# Side-chain substitutions in a minibinder against a bacterial four helix bundle protein

The target is a four helix bundle protein from bacteria.

Target sequence: MNLEELEVYQLSMEFGENIWNIVAKWNYFEKDTVGKQLVKSADSIAANLSEGFGRYFYKENRQFCYYSRGSLFEARTWITKAHNRKLINENDFNKFIESLDYIGKKLNNYIKSIGKNQ

Starting binder sequence: PSPEEERAGEERLRAFGRSMAEAYRRVTGRDISAELEEAAAPSLGRMFAVLLTYVIQNPELKREYARRWRELRAQ

Folding the sequences together gives this model.
């Protein structure tokens, strides 16, 4: 599913940029603790997808999609922690969770399509 | 897959990168082939990450990507 593959990647890249913009406003302690973990896990969603694109065989591609999904859940955890610690307001929290849920659905659909007429 | 099959698969992905560089040049007049070759040296995943920064914002190039990918997999 070439267009679906591109959509999941595009959404993941946009999410990483949005996280960067929020974390960039935090103070040093917040950046050095929660910020590091959140930025890393958020950027890893797209980074793992692109590693999978560089693997011709479906099994290896699928494994990197699993790593991407793991990074998505880690990012969700760090967003929740950031919200509980008052680093992200309620509106931004809800937007980030909605984005991750949508990316997660698209990613699961992409994983199911690997090895079919893509 | 055998080591020979892995090498052949990697070469198919490199050829896809070259094919997309040609599509990009045709659509935009710009040549990104050297940049893609440079990115491919550490990993093909890096090549694809770079390629997608050029492709993802252009609907025509996204359609070319999808079409050329299907052709690659049909072989």
């Amino acid at each position: 599913m070439n267009l679906e593959e591109l959509e999941v990647y595009q959404l993941s890249m946009e999410f990483g940029e949005n996280i960067w913009n929020i974390v960039a406003k935090w103070n040093y302690f917040e950046k050095d603790t929660v910020g590091k973990q959140l930025v890393k896990s958020a950027d890893s969603i797209a980074a793992n997808l692109s590693e999978g694109f560089g693997r011709y065989f479906y099994k290896e591609n699928r494994q990197f999609c699993y790593y991407s999904r793991g990074s998505l859940f880690e990012a969700r955890t760090w967003i929740t922690k950031a919200h509980n610690r008052k680093l992200i307001n309620e509106n931004d929290f809800n937007k980030f969770i909605e984005s991750l849920d949508y990316i997660g659905k698209k990613l699961n659909n992409y994983i199911k399509s690997i090895g079919k007429n893509q | 897959p055998s080591p020979e099959e892995e090498r052949a698969g990697e070469e198919r992905l490199r050829a896809f990168g070259r094919s997309m560089a040609e599509a990009y040049r045709r659509v935009t007049g710009r040549d990104i082939s050297a940049e893609l070759e440079e990115a491919a040296a550490p990993s093909l995943g890096r090549m694809f990450a770079v390629l997608l920064t050029y492709v993802i914002q252009n609907p025509e190039l996204k359609r070319e990507y999808a079409r050329r990918w299907r052709e690659l997999r049909a072989q």

All structures and outcomes here are computed rather than measured, so each statement about binding is a prediction from a modelled interface.

## G to V at position 9

Changing the binder's G to V at position 9 is expected to hurt binding greatly. G9, in helix 1, only grazes the target's Y56, and with valine the model finds no reliable bound arrangement. Glycine has no side chain, so it may allow a close approach that a branched residue obstructs.

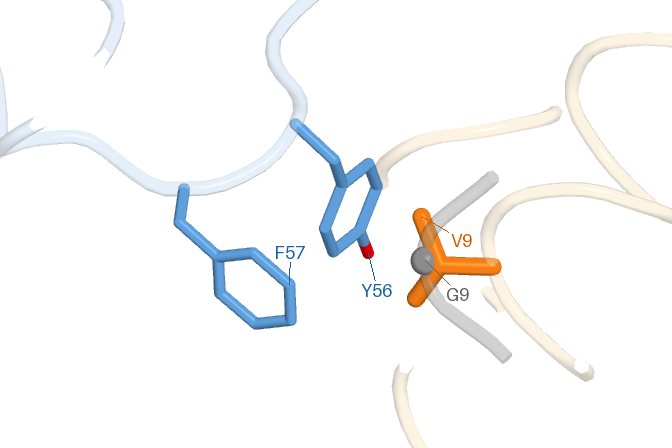
G to V at binder position 9, with the old residue in gray, the new one in orange and the target's Y56 and F57 in blue. Throughout, dashed lines are the polar contacts of just the one model drawn; a bond that most other predictions lack is treated as absent in the text.

## L to Q at position 13

Predicted affinity falls with L to Q at position 13. In helix 1 of the parent sequence, L13 rests against the target's G54, R55 and Y56. Glutamine keeps these contacts and adds a hydrogen bond to the backbone of target F53. Elsewhere, however, binder I56 loses target L6 and Q10, and binder L72 loses target Y56. The new bond apparently does not repay the lost packing.

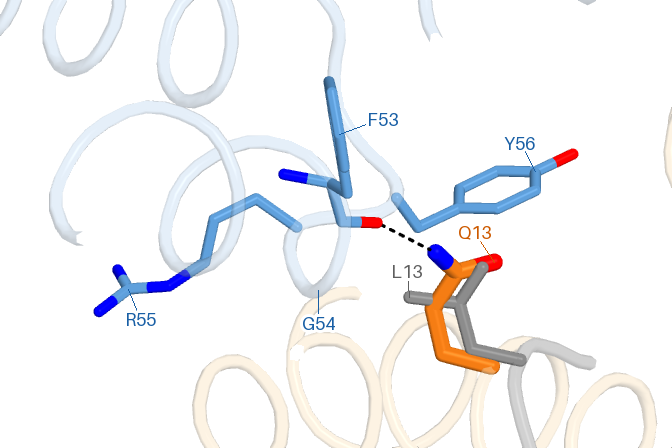
L to Q at binder position 13, beside target F53, G54, R55 and Y56.

## E to N at position 5 and G to L at position 9

This mutant combines E to N at position 5 with G to L at position 9, and the modelled interface deteriorates sharply. In the parent sequence, these helix 1 residues brush the target's F57 and Y56, respectively. The mutant has no dependable placement on the target. Crowding at position 9 would fit the valine result, but the effects of the two substitutions cannot be separated.

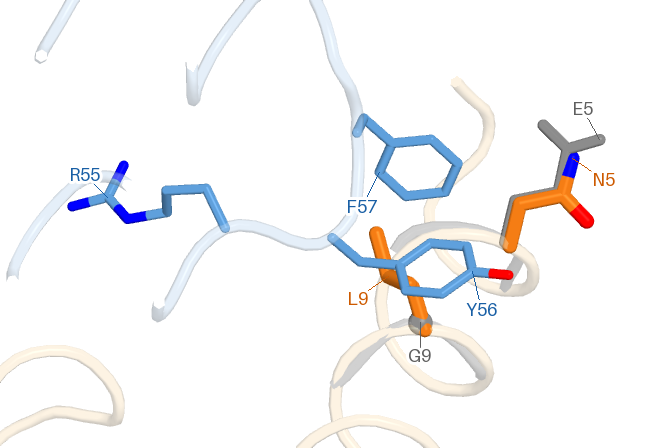
E to N at binder position 5 and G to L at position 9, laid onto the parent's pose near target R55, Y56 and F57.

## P to M at position 1

Replacing P with M at position 1 is predicted to impair binding. Both residues lie against the target's F57 from the binder's N-terminal loop, so the contacts do not explain the difference. Proline's rigid ring may suit this aromatic neighbour better than a flexible chain does.

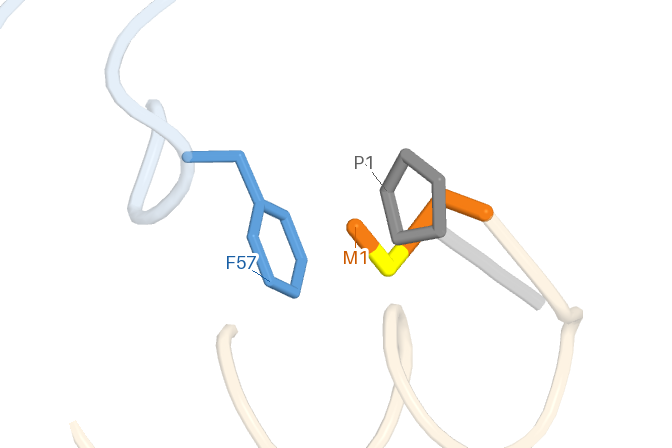
P to M at binder position 1, next to target F57.

## W to T at position 69

With W to T at position 69, the modelled interaction gets much weaker. W69, in helix 4, makes only glancing contact with the target's N2, yet the threonine mutant cannot be placed with confidence. A large nonpolar side chain may support the binder's own packing here, which small, polar threonine would do poorly.

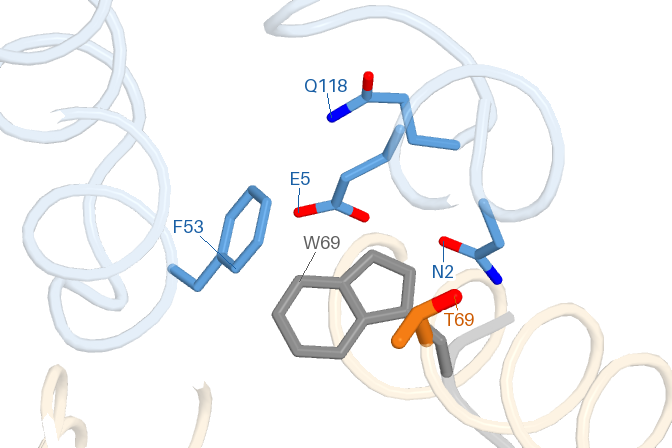
W to T at binder position 69, overlaid on the parent's pose with target N2, E5, F53 and Q118.

## E to R at position 6

The modelled interface improves with E to R at position 6. The binder's E6, in helix 1, holds a negative charge close to the target's negative E60. Arginine forms a salt bridge with E60 and also lies against target F57. Relief of the repulsion plausibly contributes, though charge need not be the whole explanation. This mutant becomes the parent sequence.

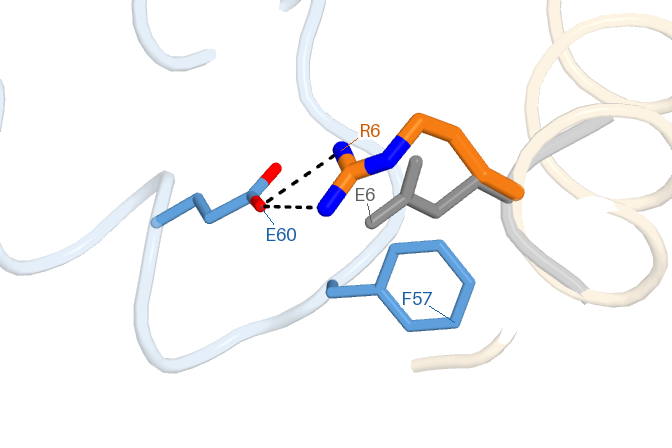
E to R at binder position 6, with target F57 and E60.

## W to S at position 69

Predicted affinity drops steeply on changing W to S at position 69. In the current parent sequence, W69 lightly touches the target's E5 and F53. Serine, like threonine, leaves no trustworthy model of the complex, which again suggests that a small polar residue cannot fill this space.

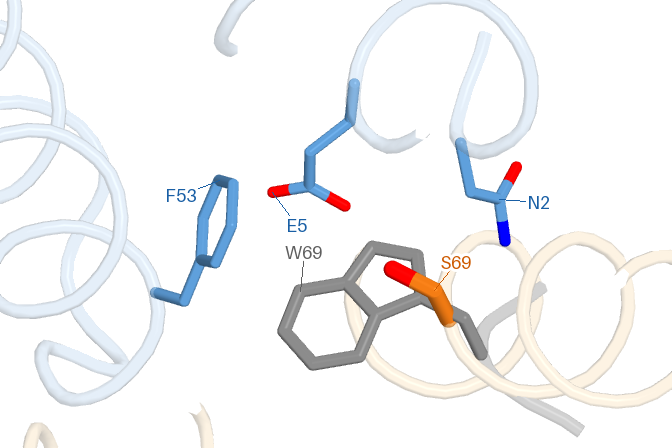
W to S at binder position 69, superposed on the parent's pose near target N2, E5 and F53.

## W to L at position 69

Substituting W to L at position 69 is expected to help binding. Leucine settles against the target's E5, which tryptophan only skimmed, although binder R73 loses its hydrogen bond to target Y58. Taken with threonine and serine, this suggests that the position needs nonpolar bulk but not an aromatic ring. L69 is carried forward.

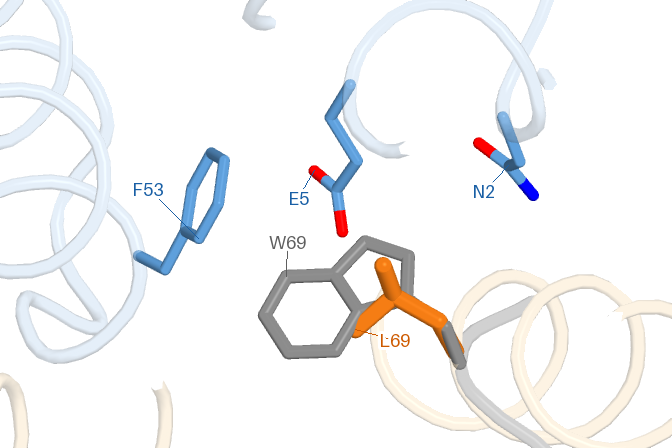
W to L at binder position 69, with target N2, E5 and F53.

## I to L at position 56

Predicted affinity rises with I to L at position 56. In helix 3 of the parent sequence, isoleucine contacts the target's Q10, whereas leucine reaches L6 and Y9 as well. The two are isomers, so the gain probably comes from shape: leucine branches farther from the backbone and seems to fit this helical surface better. L56 joins the parent sequence.

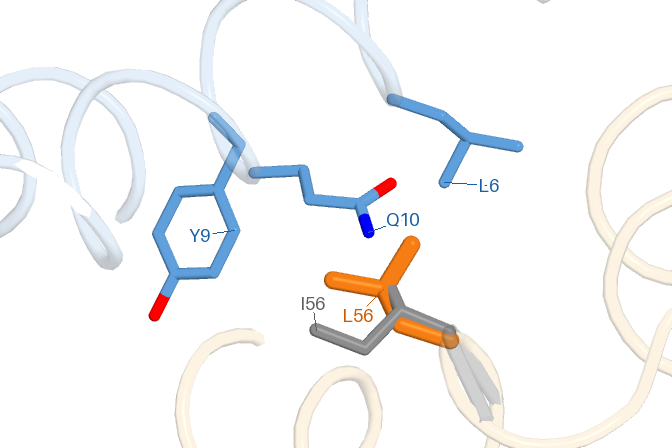
I to L at binder position 56, facing target L6, Y9 and Q10.

## F to Y at position 48

The modelled interface deteriorates severely with F to Y at position 48. F48, in helix 3, sits against the target's F53 and G54, and the tyrosine mutant yields no convincing complex. Tyrosine adds only a hydroxyl group, which may lack room or a hydrogen-bonding partner in this nonpolar contact.

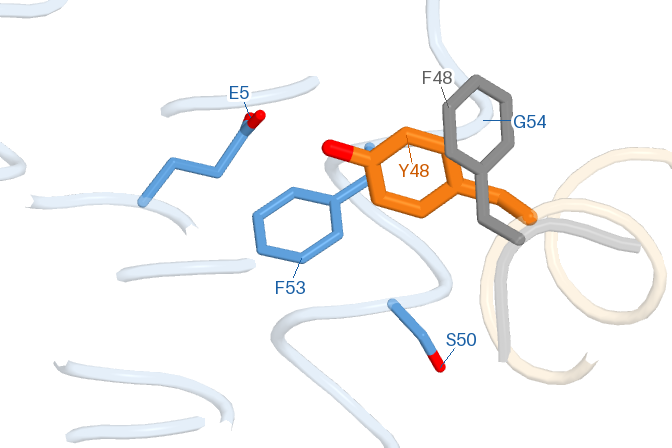
F to Y at binder position 48, placed on the parent's pose beside target E5, S50, F53 and G54.

## R to K at position 6

Exchanging R for K at position 6 is predicted to impair binding heavily. Binder R6 forms a salt bridge with target E60, but with lysine the binding arrangement becomes uncertain. Both side chains are positive, so charge alone cannot account for the result, and the contacts leave it unexplained.

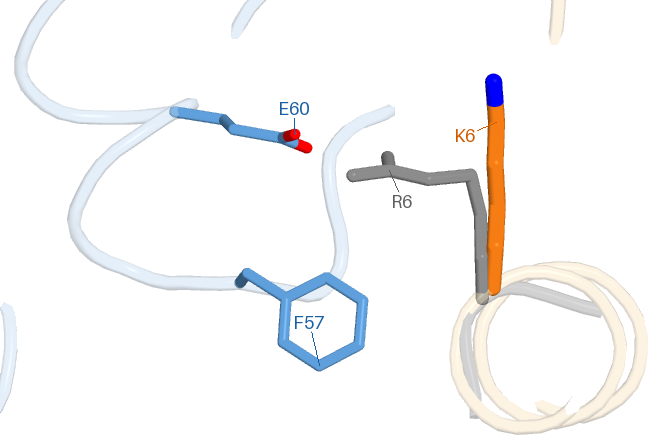
R to K at binder position 6, laid onto the parent's pose with target F57 and E60.

## E to D at position 37

With E to D at position 37, predicted affinity is essentially unchanged. Neither residue, in helix 2, makes a lasting contact with the target, and the charge is conserved. Binder L69 gains a contact with target N2, without evident benefit. The parent sequence keeps E37.

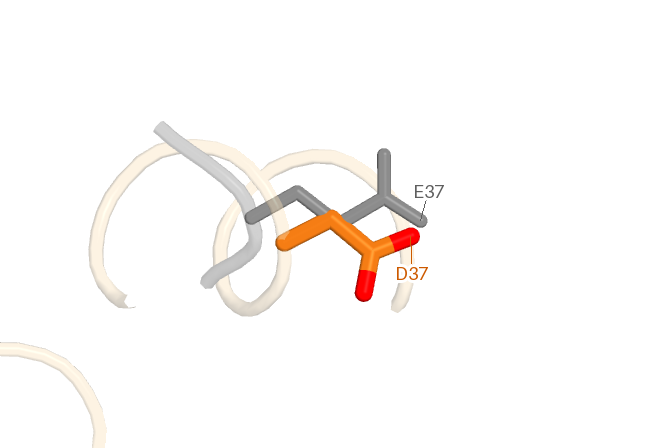
E to D at binder position 37, with no target residue near enough to draw.

## R to K at position 12 and R to E at position 30

The modelled interaction gets stronger when R to K at position 12 is paired with R to E at position 30. In helix 1, K12 lies against the target's Y56 and hydrogen bonds to it, just as R12 does. Position 30, in a loop, has no persistent target contact with either residue. The contacts therefore do not explain the gain, and neither substitution can be credited alone. Both are carried forward.

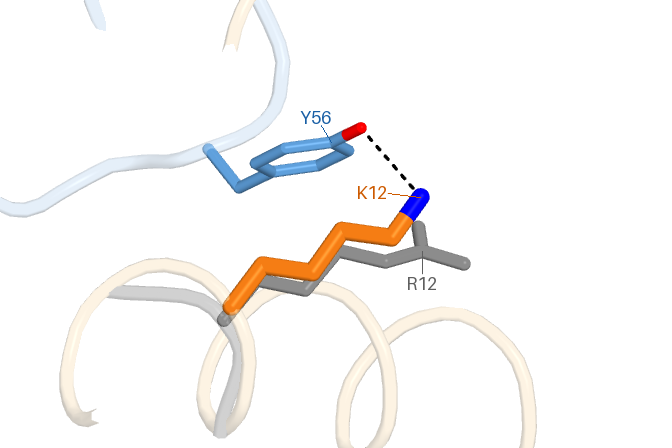
R to K at binder position 12, beside target Y56.

## P to R at position 1

Changing P to R at position 1 is expected to hurt binding badly. P1 rests on the target's F57, while the arginine mutant has no reliable bound model. As with methionine, a long flexible chain seems a poor replacement for the compact ring, and the added charge may be a further cost.

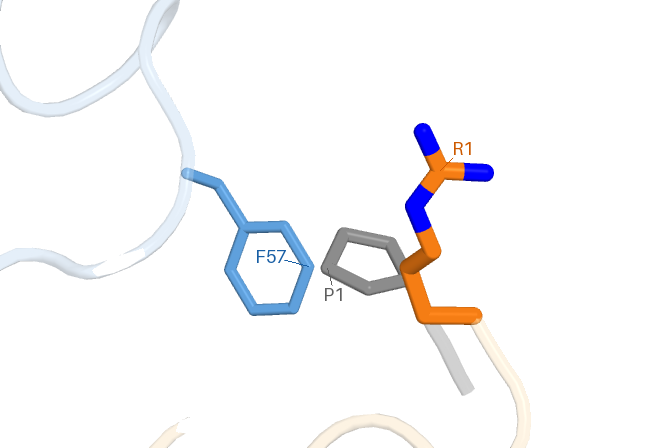
P to R at binder position 1, overlaid on the parent's pose next to target F57.

## R to N at position 6

The modelled interaction holds about steady with R to N at position 6. Asparagine gives up the salt bridge to target E60 and just brushes target F57. The bridge thus appears dispensable, and arginine's earlier gain may owe more to the removal of glutamate's negative charge. Why lysine fares so poorly remains unclear. The parent sequence keeps R6.

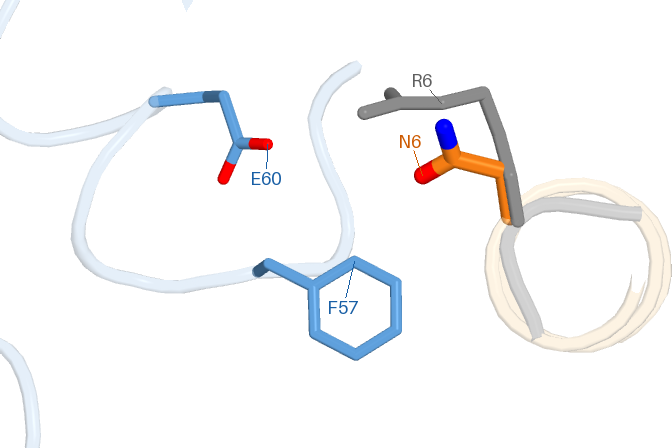
R to N at binder position 6, with target F57 and E60.

## L to G at position 44

Predicted affinity falls a long way with L to G at position 44. L44, in helix 3, covers the target's G54, which glycine hardly reaches, and binder S43 also loses its hydrogen bond to target E51. Removing the side chain probably leaves a gap, and glycine's flexibility may loosen the helix.

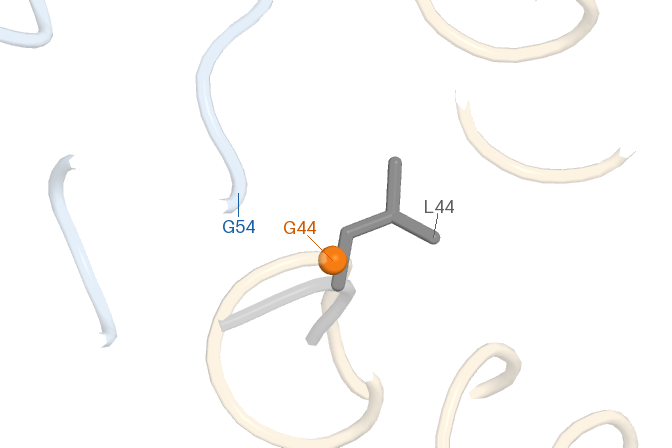
L to G at binder position 44, opposite target G54.

## The final design

The best design carries E to R at position 6, R to K at position 12, R to E at position 30, I to L at position 56 and W to L at position 69. It is predicted to bind far better than the starting sequence, and its interface is modelled with confidence.

Final binder sequence: PSPEERRAGEEKLRAFGRSMAEAYRRVTGEDISAELEEAAAPSLGRMFAVLLTYVLQNPELKREYARRLRELRAQ

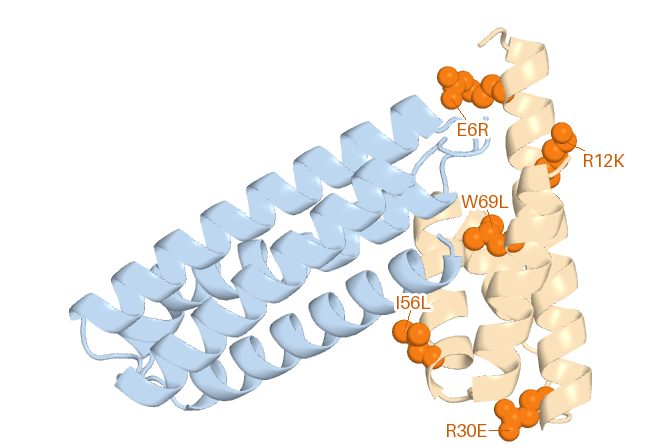
The final complex, with the target in pale blue, the binder in pale orange and side chains that differ from the start as orange spheres.

## What this target wants from a binder

The predictions favor close nonpolar packing around target F53 to Y56, supplied by the binder's L13, L44 and F48. On the target helix bearing L6, Y9 and Q10, they favor leucine over isoleucine at binder position 56, with L52, K62 and Y65 also in contact. Proline is preferred at binder position 1, against target F57, as are glycine at position 9 and leucine at position 69.

Polar contacts accompany this packing in the final model. Binder K12 hydrogen bonds to target Y56, binder S43 to target E51, and binder Y65 and R73 both engage target E5. Near target E60, binder position 6 does about equally well with arginine or asparagine.

The predictions argue against glutamate or lysine at binder position 6, added bulk at 9, long flexible chains at 1 and small polar residues at 69. They also disfavor glutamine at 13, glycine at 44 and tyrosine at 48, where nonpolar side chains meet the target around G54.